Client: My target is an XRE family transcriptional regulator from Sphingobacterium: MNEKHDKKTDINLKKLEDALKNIKARFQSNEIKHMKEIATPSFYVNGLYKAMSMGYNTFITRFEHPEELTLKDILKLADISNTDADLIFKIAIENAKKEHEKYDISHLTEK

My starting minibinder is: DAAARRRRARHYRRGLKRKLRHLRPYFPDDAALDSFAYEALGGSPDDDAVVIDFVETTTLHEVFEAIREFRERAAQQ

Co-folded model of the target and the binder:
């Protein structure tokens, strides 16, 4: 009965469930403006990246740069959070479009 | 497991339908969007393996590059 609660890789399933419910609520209320907000201390990052079947660095990179998200990644987030995939795709598409537009305007400073 | 693969493909097809709705503004009409989606799946939207491969490997960057190319072709007409 002297078990330590310091296993660094263990997922707290209740904390993960609460984080996923919060994610759903924030997408439903249109509070999430960029996918990177999911990869912040406001949500349970240690549980989330594992639930997404990603390494930590991959999770951070893809959510900070949503154009790198695969279609599967978005569907997986929708599934585990029980969120309408349309709400998530809307945000991810807007983020990825904005990066694509930056690419298109690189010629503005030259003739 | 073949049953799991069929379930996964069905799930992905539903997700694709939802996602295609968000891409509608980049196309002049529903027929153009449908043609884009058909070509993106290599003309084989009913092939479970094609759908799974597309969904699991295609990034949003690649989607927007494909849309950019479609729009550039249309603009050259």
């Amino acid at each position: 009965m002297n078990e330590k609660h310091d296993k660094k890789t263990d997922i707290n399933l209740k904390k993960l469930e609460d984080a996923l419910k919060n994610i759903k609520a924030r997408f439903q209320s249109n509070e999430i403006k960029h996918m990177k907000e999911i990869a912040t201390p406001s949500f349970y990052v240690n549980g989330l990246y594992k639930a997404m079947s990603m390494g930590y660095n991959t999770f951070i990179t893809r959510f900070e740069h949503p154009e790198e998200l695969t279609l599967k990644d978005i569907l997986k987030l929708a599934d585990i959070s029980n969120t309408d995939a349309d709400l998530i795709f809307k945000i991810a598409i807007e983020n990825a479009k904005k990066e694509h537009e930056k690419y298109d305007i690189s010629h503005l400073t030259e003739k | 497991d073949a049953a799991a693969r069929r379930r996964r493909a069905r799930h992905y097809r539903r997700g694709l339908k939802r996602k295609l709705r968000h891409l509608r503004p980049y196309f002049p009409d529903d027929a153009a969007l449908d043609s884009f989606a058909y070509e993106a799946l290599g003309g084989s939207p009913d092939d479970d393996a094609v759908v799974i491969d597309f969904v699991e490997t295609t990034t949003l960057h690649e989607v927007f590059e494909a849309i950019r190319e479609f729009r550039e072709r249309a603009a050259q007409q």

How does it sit?

Consultant: Every structure and binding effect here is inferred by computation rather than observed. The binder's first helix lies across the target's Leu75, Asp79, Asp86 and Phe89. The end of its third helix and the following loop pair with the target backbone around Leu71 and Lys72. Its fourth helix runs from target Glu67 toward His100.

Client: Would ordering Arg21Ala give me a better binder than I have now?

Consultant: No, the prediction is an equivalent binder. Arg21, in the binder's first helix, forms a salt bridge with target Asp86, whereas alanine makes no lasting contact. That bridge appears dispensable. The starting design remains the parent, the best so far, on which mutations are made.

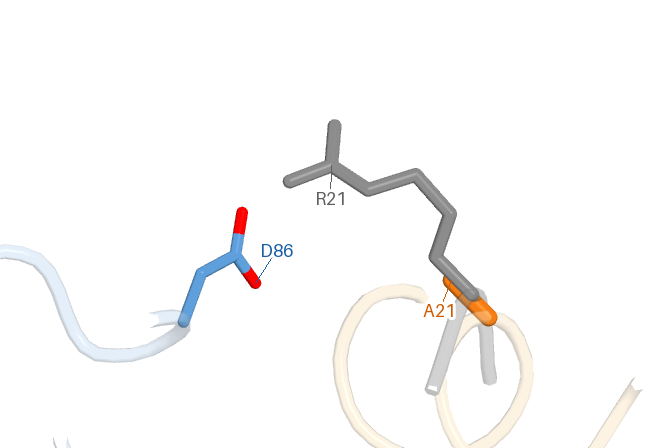
Arg21Ala near target Asp86, with the old side chain gray, the new one orange and target residues blue. Each close-up shows one of several predicted models, with close polar atoms joined by dashes; some don't hold up in repeat predictions, and the text doesn't count them.

Client: Is the His61Arg, Glu65Arg version better than the parent?

Consultant: Yes, it is predicted to bind better. In the fourth helix, Arg61 keeps histidine's backbone hydrogen bond and packing with target Glu67, and adds salt bridges to target Glu67 and Glu68. Position 65 loses only a glancing touch on target His100. A positive charge beside two acids is the likely gain, though the mutations aren't separated. This design becomes the parent.

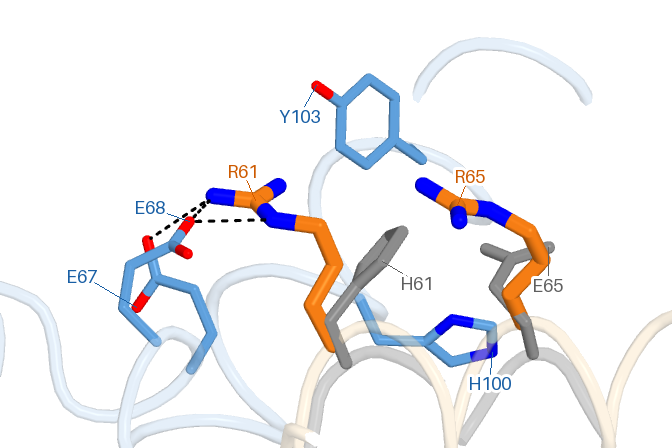
His61Arg and Glu65Arg with target Glu67, Glu68, His100 and Tyr103.

Client: Do Tyr12Phe and Arg68Lys favour or disfavour binding?

Consultant: They are predicted to disfavour it strongly. Binder Tyr12 rests on target Leu75, but phenylalanine does not, and other first-helix contacts with target Asp79, Asp84 and Leu71 disappear. In the fourth helix, Lys68 brushes target His107 and Leu108 instead of His100. The first helix may be loosening, but either mutation could be responsible.

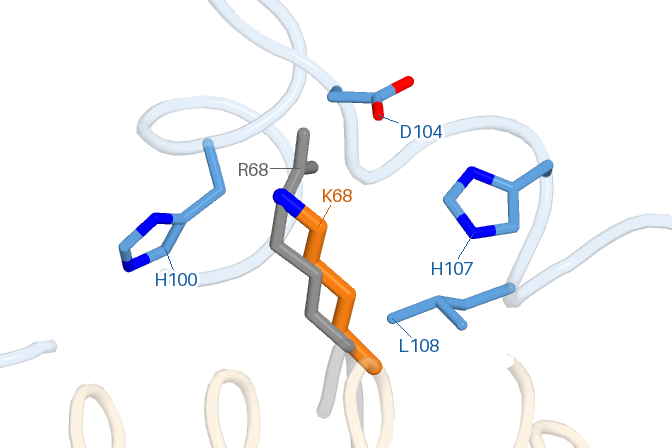
Arg68Lys with target His100, Asp104, His107 and Leu108.

Client: True or false: with His22Arg, Glu56Asp, Thr57Gln and Arg68His, the binder no longer matches the parent.

Consultant: True, its predicted binding is weaker. In the first helix, His22 hydrogen-bonds to target Asp86 and packs against Lys90 and Ile93. Arginine makes a salt bridge to that aspartate but loses the isoleucine, perhaps a poor trade. The third-helix mutations leave contacts much the same, and binder His68 drops a faint one.

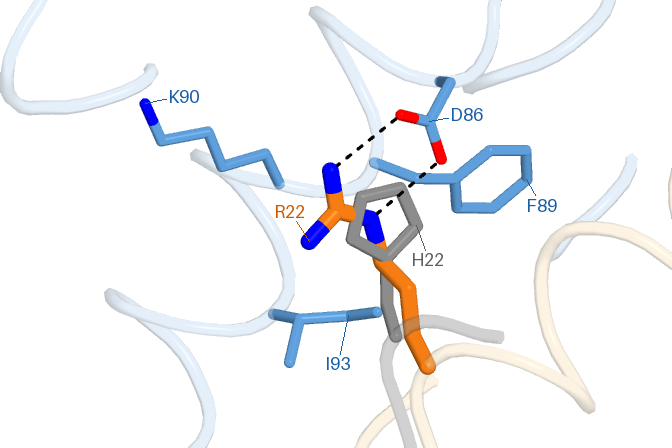
His22Arg with target Asp86, Phe89, Lys90 and Ile93.

Client: Would Val55Ile with Arg61Lys be a better one to order?

Consultant: No, it is expected to bind about equally. In the third helix, Ile55 preserves valine's packing on target Leu71 and Lys72 and its backbone hydrogen bond. Binder Lys61 still pairs with target Glu68, although the Glu67 salt bridge goes. Both substitutions conserve the chemistry, which may be enough. The parent stays.

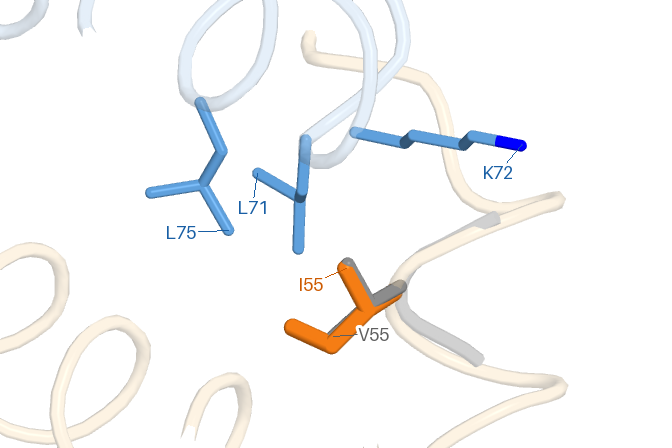
Val55Ile with target Leu71, Lys72 and Leu75.

Client: Does the version with Tyr12Gln, Phe54Asn, Glu56Asn and Leu60Val beat the parent?

Consultant: No, it is a far poorer binder in the predictions. Small polar side chains at binder positions 12 and 54 give up aromatic packing on target Leu75 and Leu71, while Asn56 stays against target Lys72. At the start of the fourth helix, Leu60 hydrogen-bonds through its backbone to target Glu67 and Leu69; valine keeps only the latter bond. Several losses probably add up.

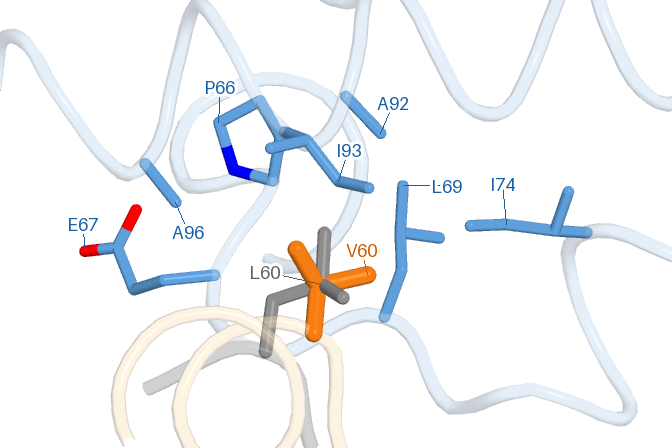
Leu60Val with target Glu67, Leu69, Ile74, Ala92 and Ile93.

Client: Comment on how Tyr12His with His22Tyr affects binding.

Consultant: The pair heavily disfavours it, by prediction. Binder His12 lets go of target Leu75. Binder Tyr22 packs against target Phe89, Lys90 and Ile93 but lacks the hydrogen bond to Asp86. A larger ring may be no substitute for that bond, though two mutations share the result.

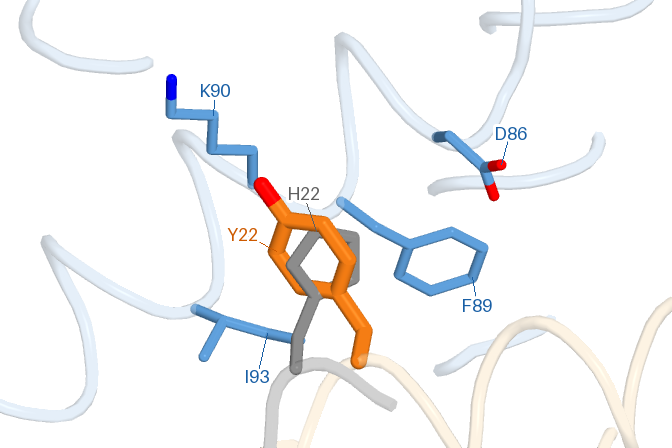
His22Tyr with target Asp86, Phe89, Lys90 and Ile93.

Client: True or false: His22Asn alone falls short of the parent.

Consultant: True, it is modelled to bind less well. Asparagine retains the hydrogen bond to target Asp86 and the contact with Ile93, but no longer packs against Lys90. This suggests that histidine's ring matters alongside its hydrogen bond.

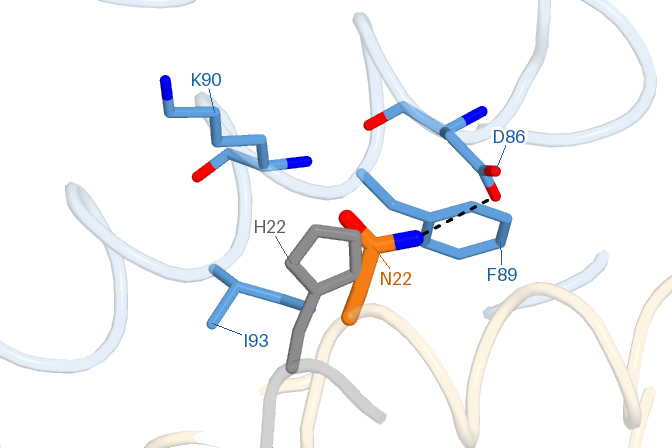
His22Asn with target Asp86, Phe89, Lys90 and Ile93.

Client: Would ordering Glu56Ile with Arg68Asn get me a better binder?

Consultant: No, a much worse one is predicted. Binder Glu56 lies against target Lys72, an acid beside a base; isoleucine only grazes that stretch. Binder Asn68 makes no lasting contact, and the first helix loses its hold on target Asp79 and Asp84. Removing a complementary charge plausibly contributes.

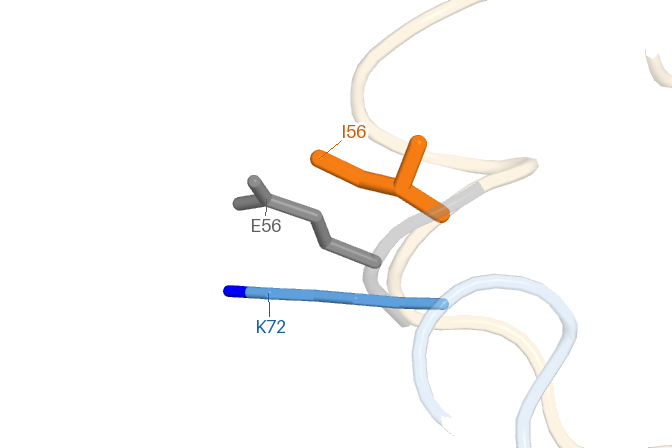
Glu56Ile beside target Lys72.

Client: Is the design with Tyr12Asn, Arg18Val, Tyr26Ile and Leu60Ile better than the parent?

Consultant: No, its computed binding is far poorer. In the first helix, Asn12 leaves target Leu75, Val18 forfeits arginine's salt bridges to target Asp84 and Asp86, and position 26 shifts from target Lys97 to Ile93. Binder Ile60, like valine, loses the backbone bond to target Glu67. Branching close to the backbone may fit badly there, though neither variant appears alone.

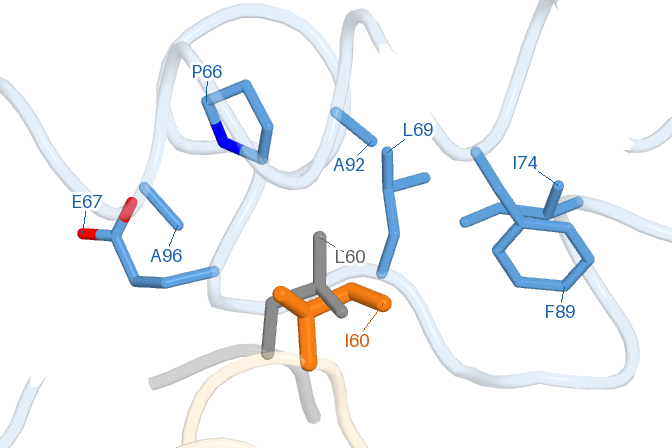
Leu60Ile with target Glu67, Leu69, Ile74 and Phe89.

Client: Do Asp1Ser, Tyr38Arg, Asp53Arg and Leu60Met together help or hinder?

Consultant: They help, according to the prediction, and this design becomes the parent. Binder Met60 keeps both backbone bonds and, while leaving target Ala96, adds packing on Leu69, Leu71 and Phe89. A flexible, unbranched chain seems suited to that hydrophobic pocket. The other three positions have no steady target contact before or after, but could still contribute. The gain comes despite first-helix losses, including binder Tyr12's contact with target Leu75.

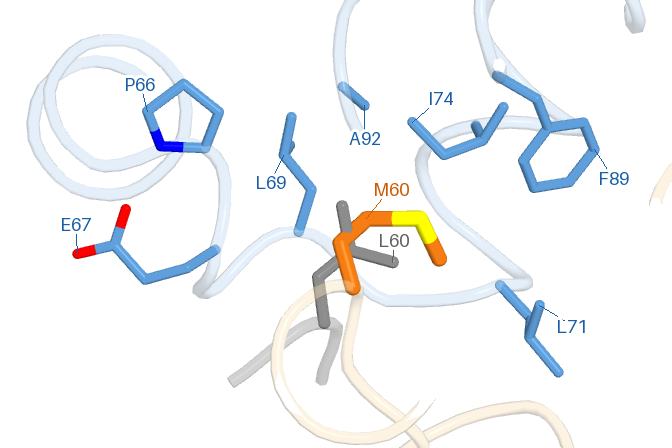
Leu60Met with target Glu67, Leu69, Leu71, Ile74 and Phe89.

Client: True or false: with His22Lys, the binder is weaker than this parent.

Consultant: True, much weaker in the predictions. Here binder His22 hydrogen-bonds to target Asp86 and packs on Ala85 and Phe89. Lysine scarcely reaches the aspartate, and binder Tyr26 and Ile67 come off target Ile93. Opposite charge apparently cannot replace the compact polar ring.

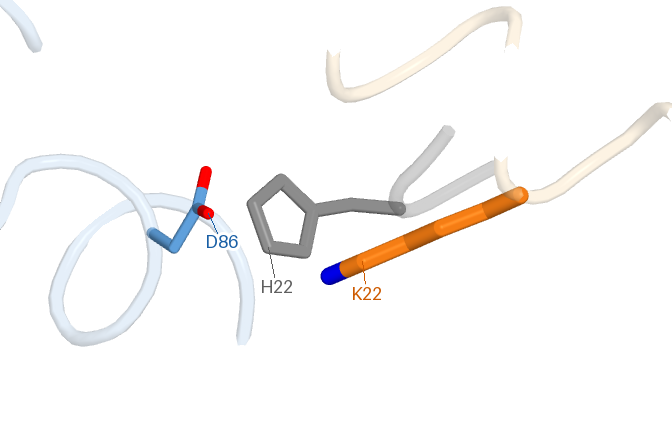
His22Lys near target Asp86, with the old binder laid onto the new pose.

Client: Would Glu56Leu on its own give me a better binder?

Consultant: No, it is expected to be far worse. Leucine still packs against target Lys72, so the contacts alone don't explain the drop. My inference is that glutamate's negative charge matters beside that lysine.

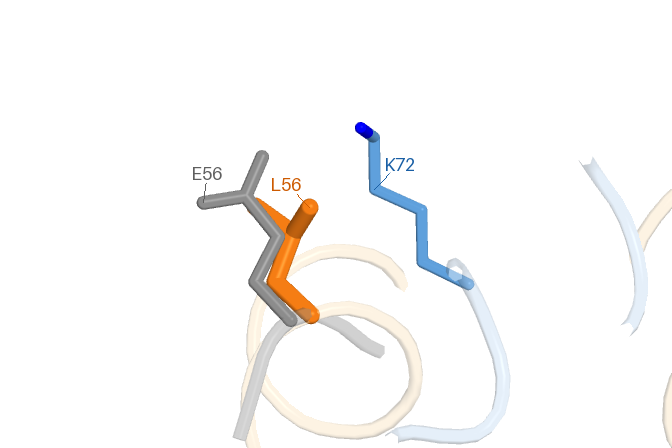
Glu56Leu beside target Lys72.

Client: Does the Glu56Arg, Arg61Gly version improve on the parent?

Consultant: No, predicted binding falls steeply. Binder Arg56 puts a positive charge close to target Lys72. Binder Gly61 keeps the backbone bond to target Glu67 but surrenders the packing and both salt bridges. Repulsion at one site and lost attraction at the other could each hurt.

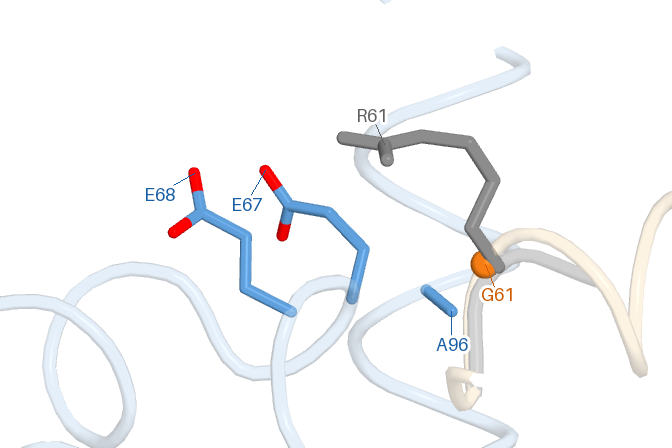
Arg61Gly with target Glu67, Glu68 and Ala96.

Client: Comment on Lys19Arg, Phe54His, Glu56Asp and Arg68Asn together.

Consultant: They disfavour binding in the model. In the first helix, Arg19 adds a backbone hydrogen bond with target Leu75 and a salt bridge to Asp79, while binder Asp56 forms a bridge to target Lys72. But binder His54 loses target Leu71, and Asn68 loses the hydrogen bond and packing that arginine makes with target His100 in this parent. Those losses may outweigh the new charge pairs.

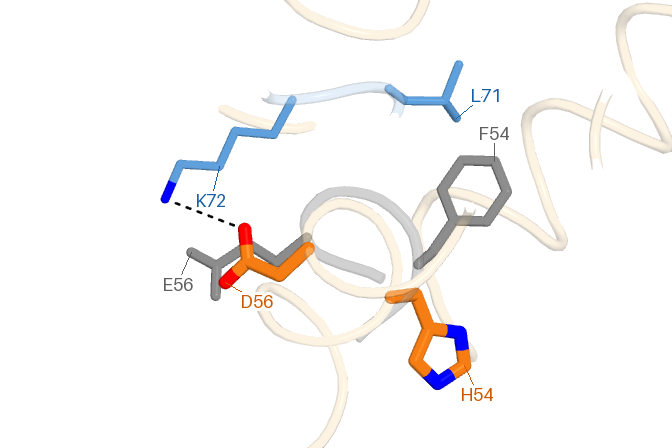
Glu56Asp and Phe54His with target Leu71 and Lys72.

Client: True or false: Thr59Phe with Ile67Met binds less well than the parent.

Consultant: True, the prediction is far worse. In the parent, Thr59 in the binder's loop rests on target Glu68, and binder Ile67 in the fourth helix on target Ile93. The new design has no reliable placement, so its contacts can't be interpreted. A bulky ring might crowd the loop, but that is conjecture.

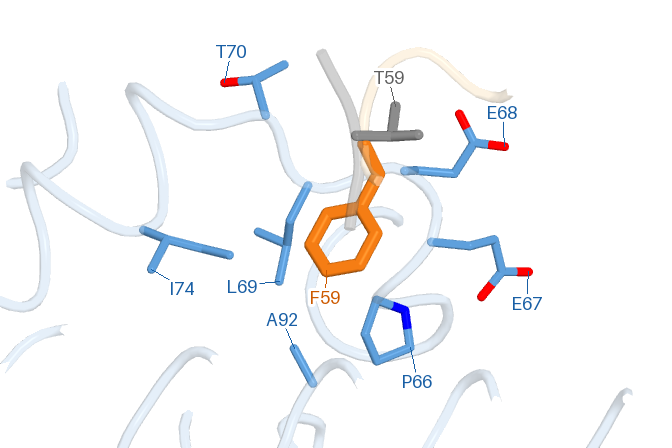
Thr59Phe with target Glu67, Glu68, Leu69 and Thr70.

Client: Would ordering Lys19Phe give me a better binder?

Consultant: Yes, a better one is predicted, and it becomes the parent. Binder Lys19 leans on target Leu75, whereas phenylalanine packs against target Leu71, Phe89 and Ile93. An aromatic ring probably suits this hydrophobic patch better than a charged chain. Some nearby packing goes, but binder His11 regains its hydrogen bond to target Asp79, and Arg18 its salt bridges to target Asp84 and Asp86.

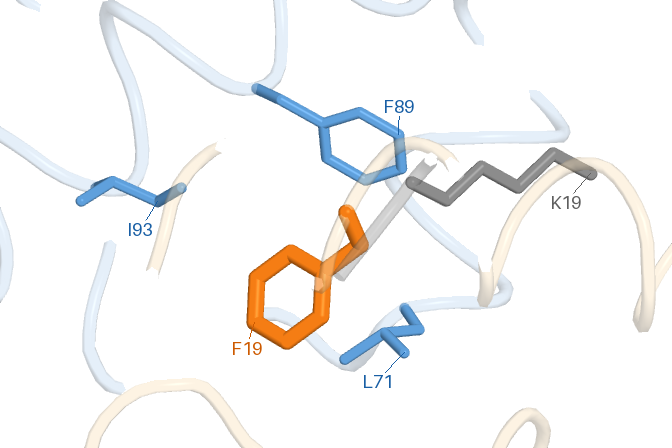
Lys19Phe with target Leu71, Phe89 and Ile93, with the old binder laid onto the new pose.

Client: Is the Phe64Ile version better than that parent?

Consultant: No, they are computed to be on par, so the parent stays. In the fourth helix, isoleucine keeps phenylalanine's packing on target Ala96, Lys97 and His100 but misses Ile93. A smaller hydrophobe seems adequate. Binder His22 also loses its bond to target Asp86, so that bond isn't decisive in every setting.

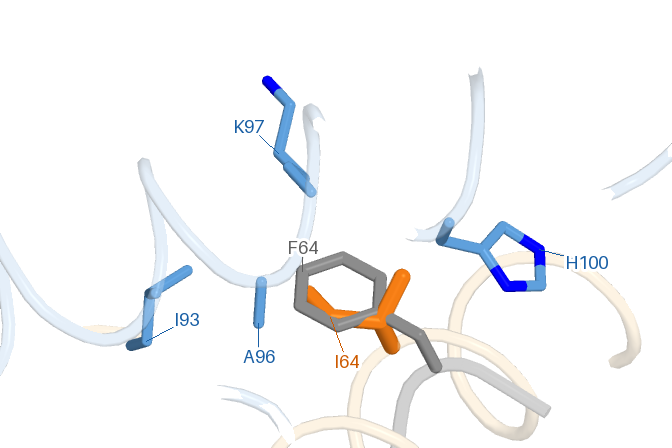
Phe64Ile with target Ile93, Ala96, Lys97 and His100.

Client: Do His11Lys and Val55Glu favour or disfavour binding?

Consultant: They are predicted to disfavour it. Binder Lys11 turns the hydrogen bond with target Asp79 into a salt bridge. Binder Glu55, however, hardly meets target Leu71 and loses valine's packing on Lys72, while the backbone bond passes to binder Glu56. Lost hydrophobic packing is the likelier cause, though it isn't isolated.

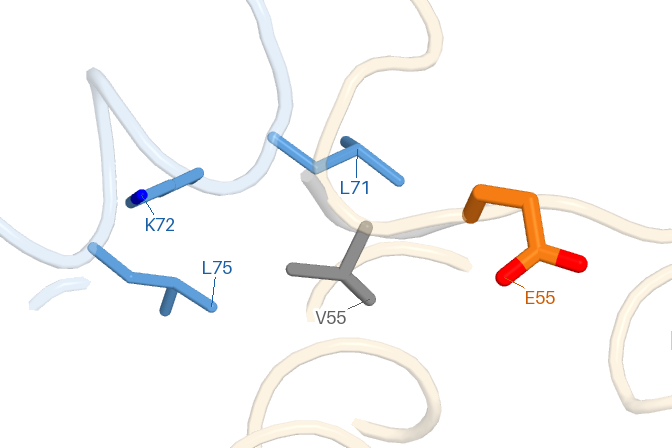
Val55Glu with target Leu71, Lys72 and Leu75.

Client: Which design is best overall?

Consultant: The one carrying Asp1Ser, Lys19Phe, Tyr38Arg, Asp53Arg, Leu60Met, His61Arg and Glu65Arg. It has a confidently modelled interface and is predicted to bind far better than the start: SAAARRRRARHYRRGLKRFLRHLRPYFPDDAALDSFAREALGGSPDDDAVVIRFVETTTMREVFRAIREFRERAAQQ

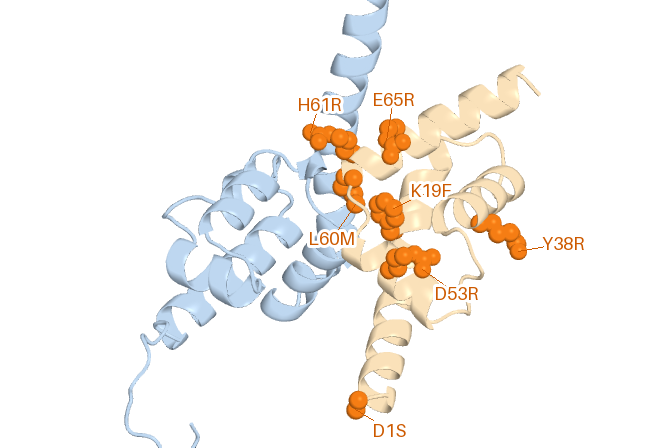
The whole final complex, with the target pale blue, the binder pale orange and side chains that differ from the start as orange spheres.

Client: What does this target want from a binder?

Consultant: The predictions favour hydrophobic side chains over the target's Leu71, Ile74, Phe89 and Ile93. On the binder, that means Phe19, Met60, Phe54, valine or isoleucine at 55, and phenylalanine or isoleucine at 64. They also favour preserving the backbone hydrogen bonds from binder positions 55, 58, 60 and 61 to the target's Glu67 to Lys72 stretch.

Around that core, they favour complementary polar groups: binder Glu56 beside target Lys72, arginine or lysine at 61 by target Glu67 and Glu68, Arg18 by target Asp84 and Asp86, and His22 combining ring packing with a hydrogen bond. Binder Arg21 looks optional.

The clearest things to avoid are replacing binder His22 and putting a hydrophobe at 56. Evidence from combined mutations also argues against a positive charge at 56, valine or isoleucine at 60, glycine at 61, polar residues at 54 or 55, and replacing binder Tyr12 or Arg68.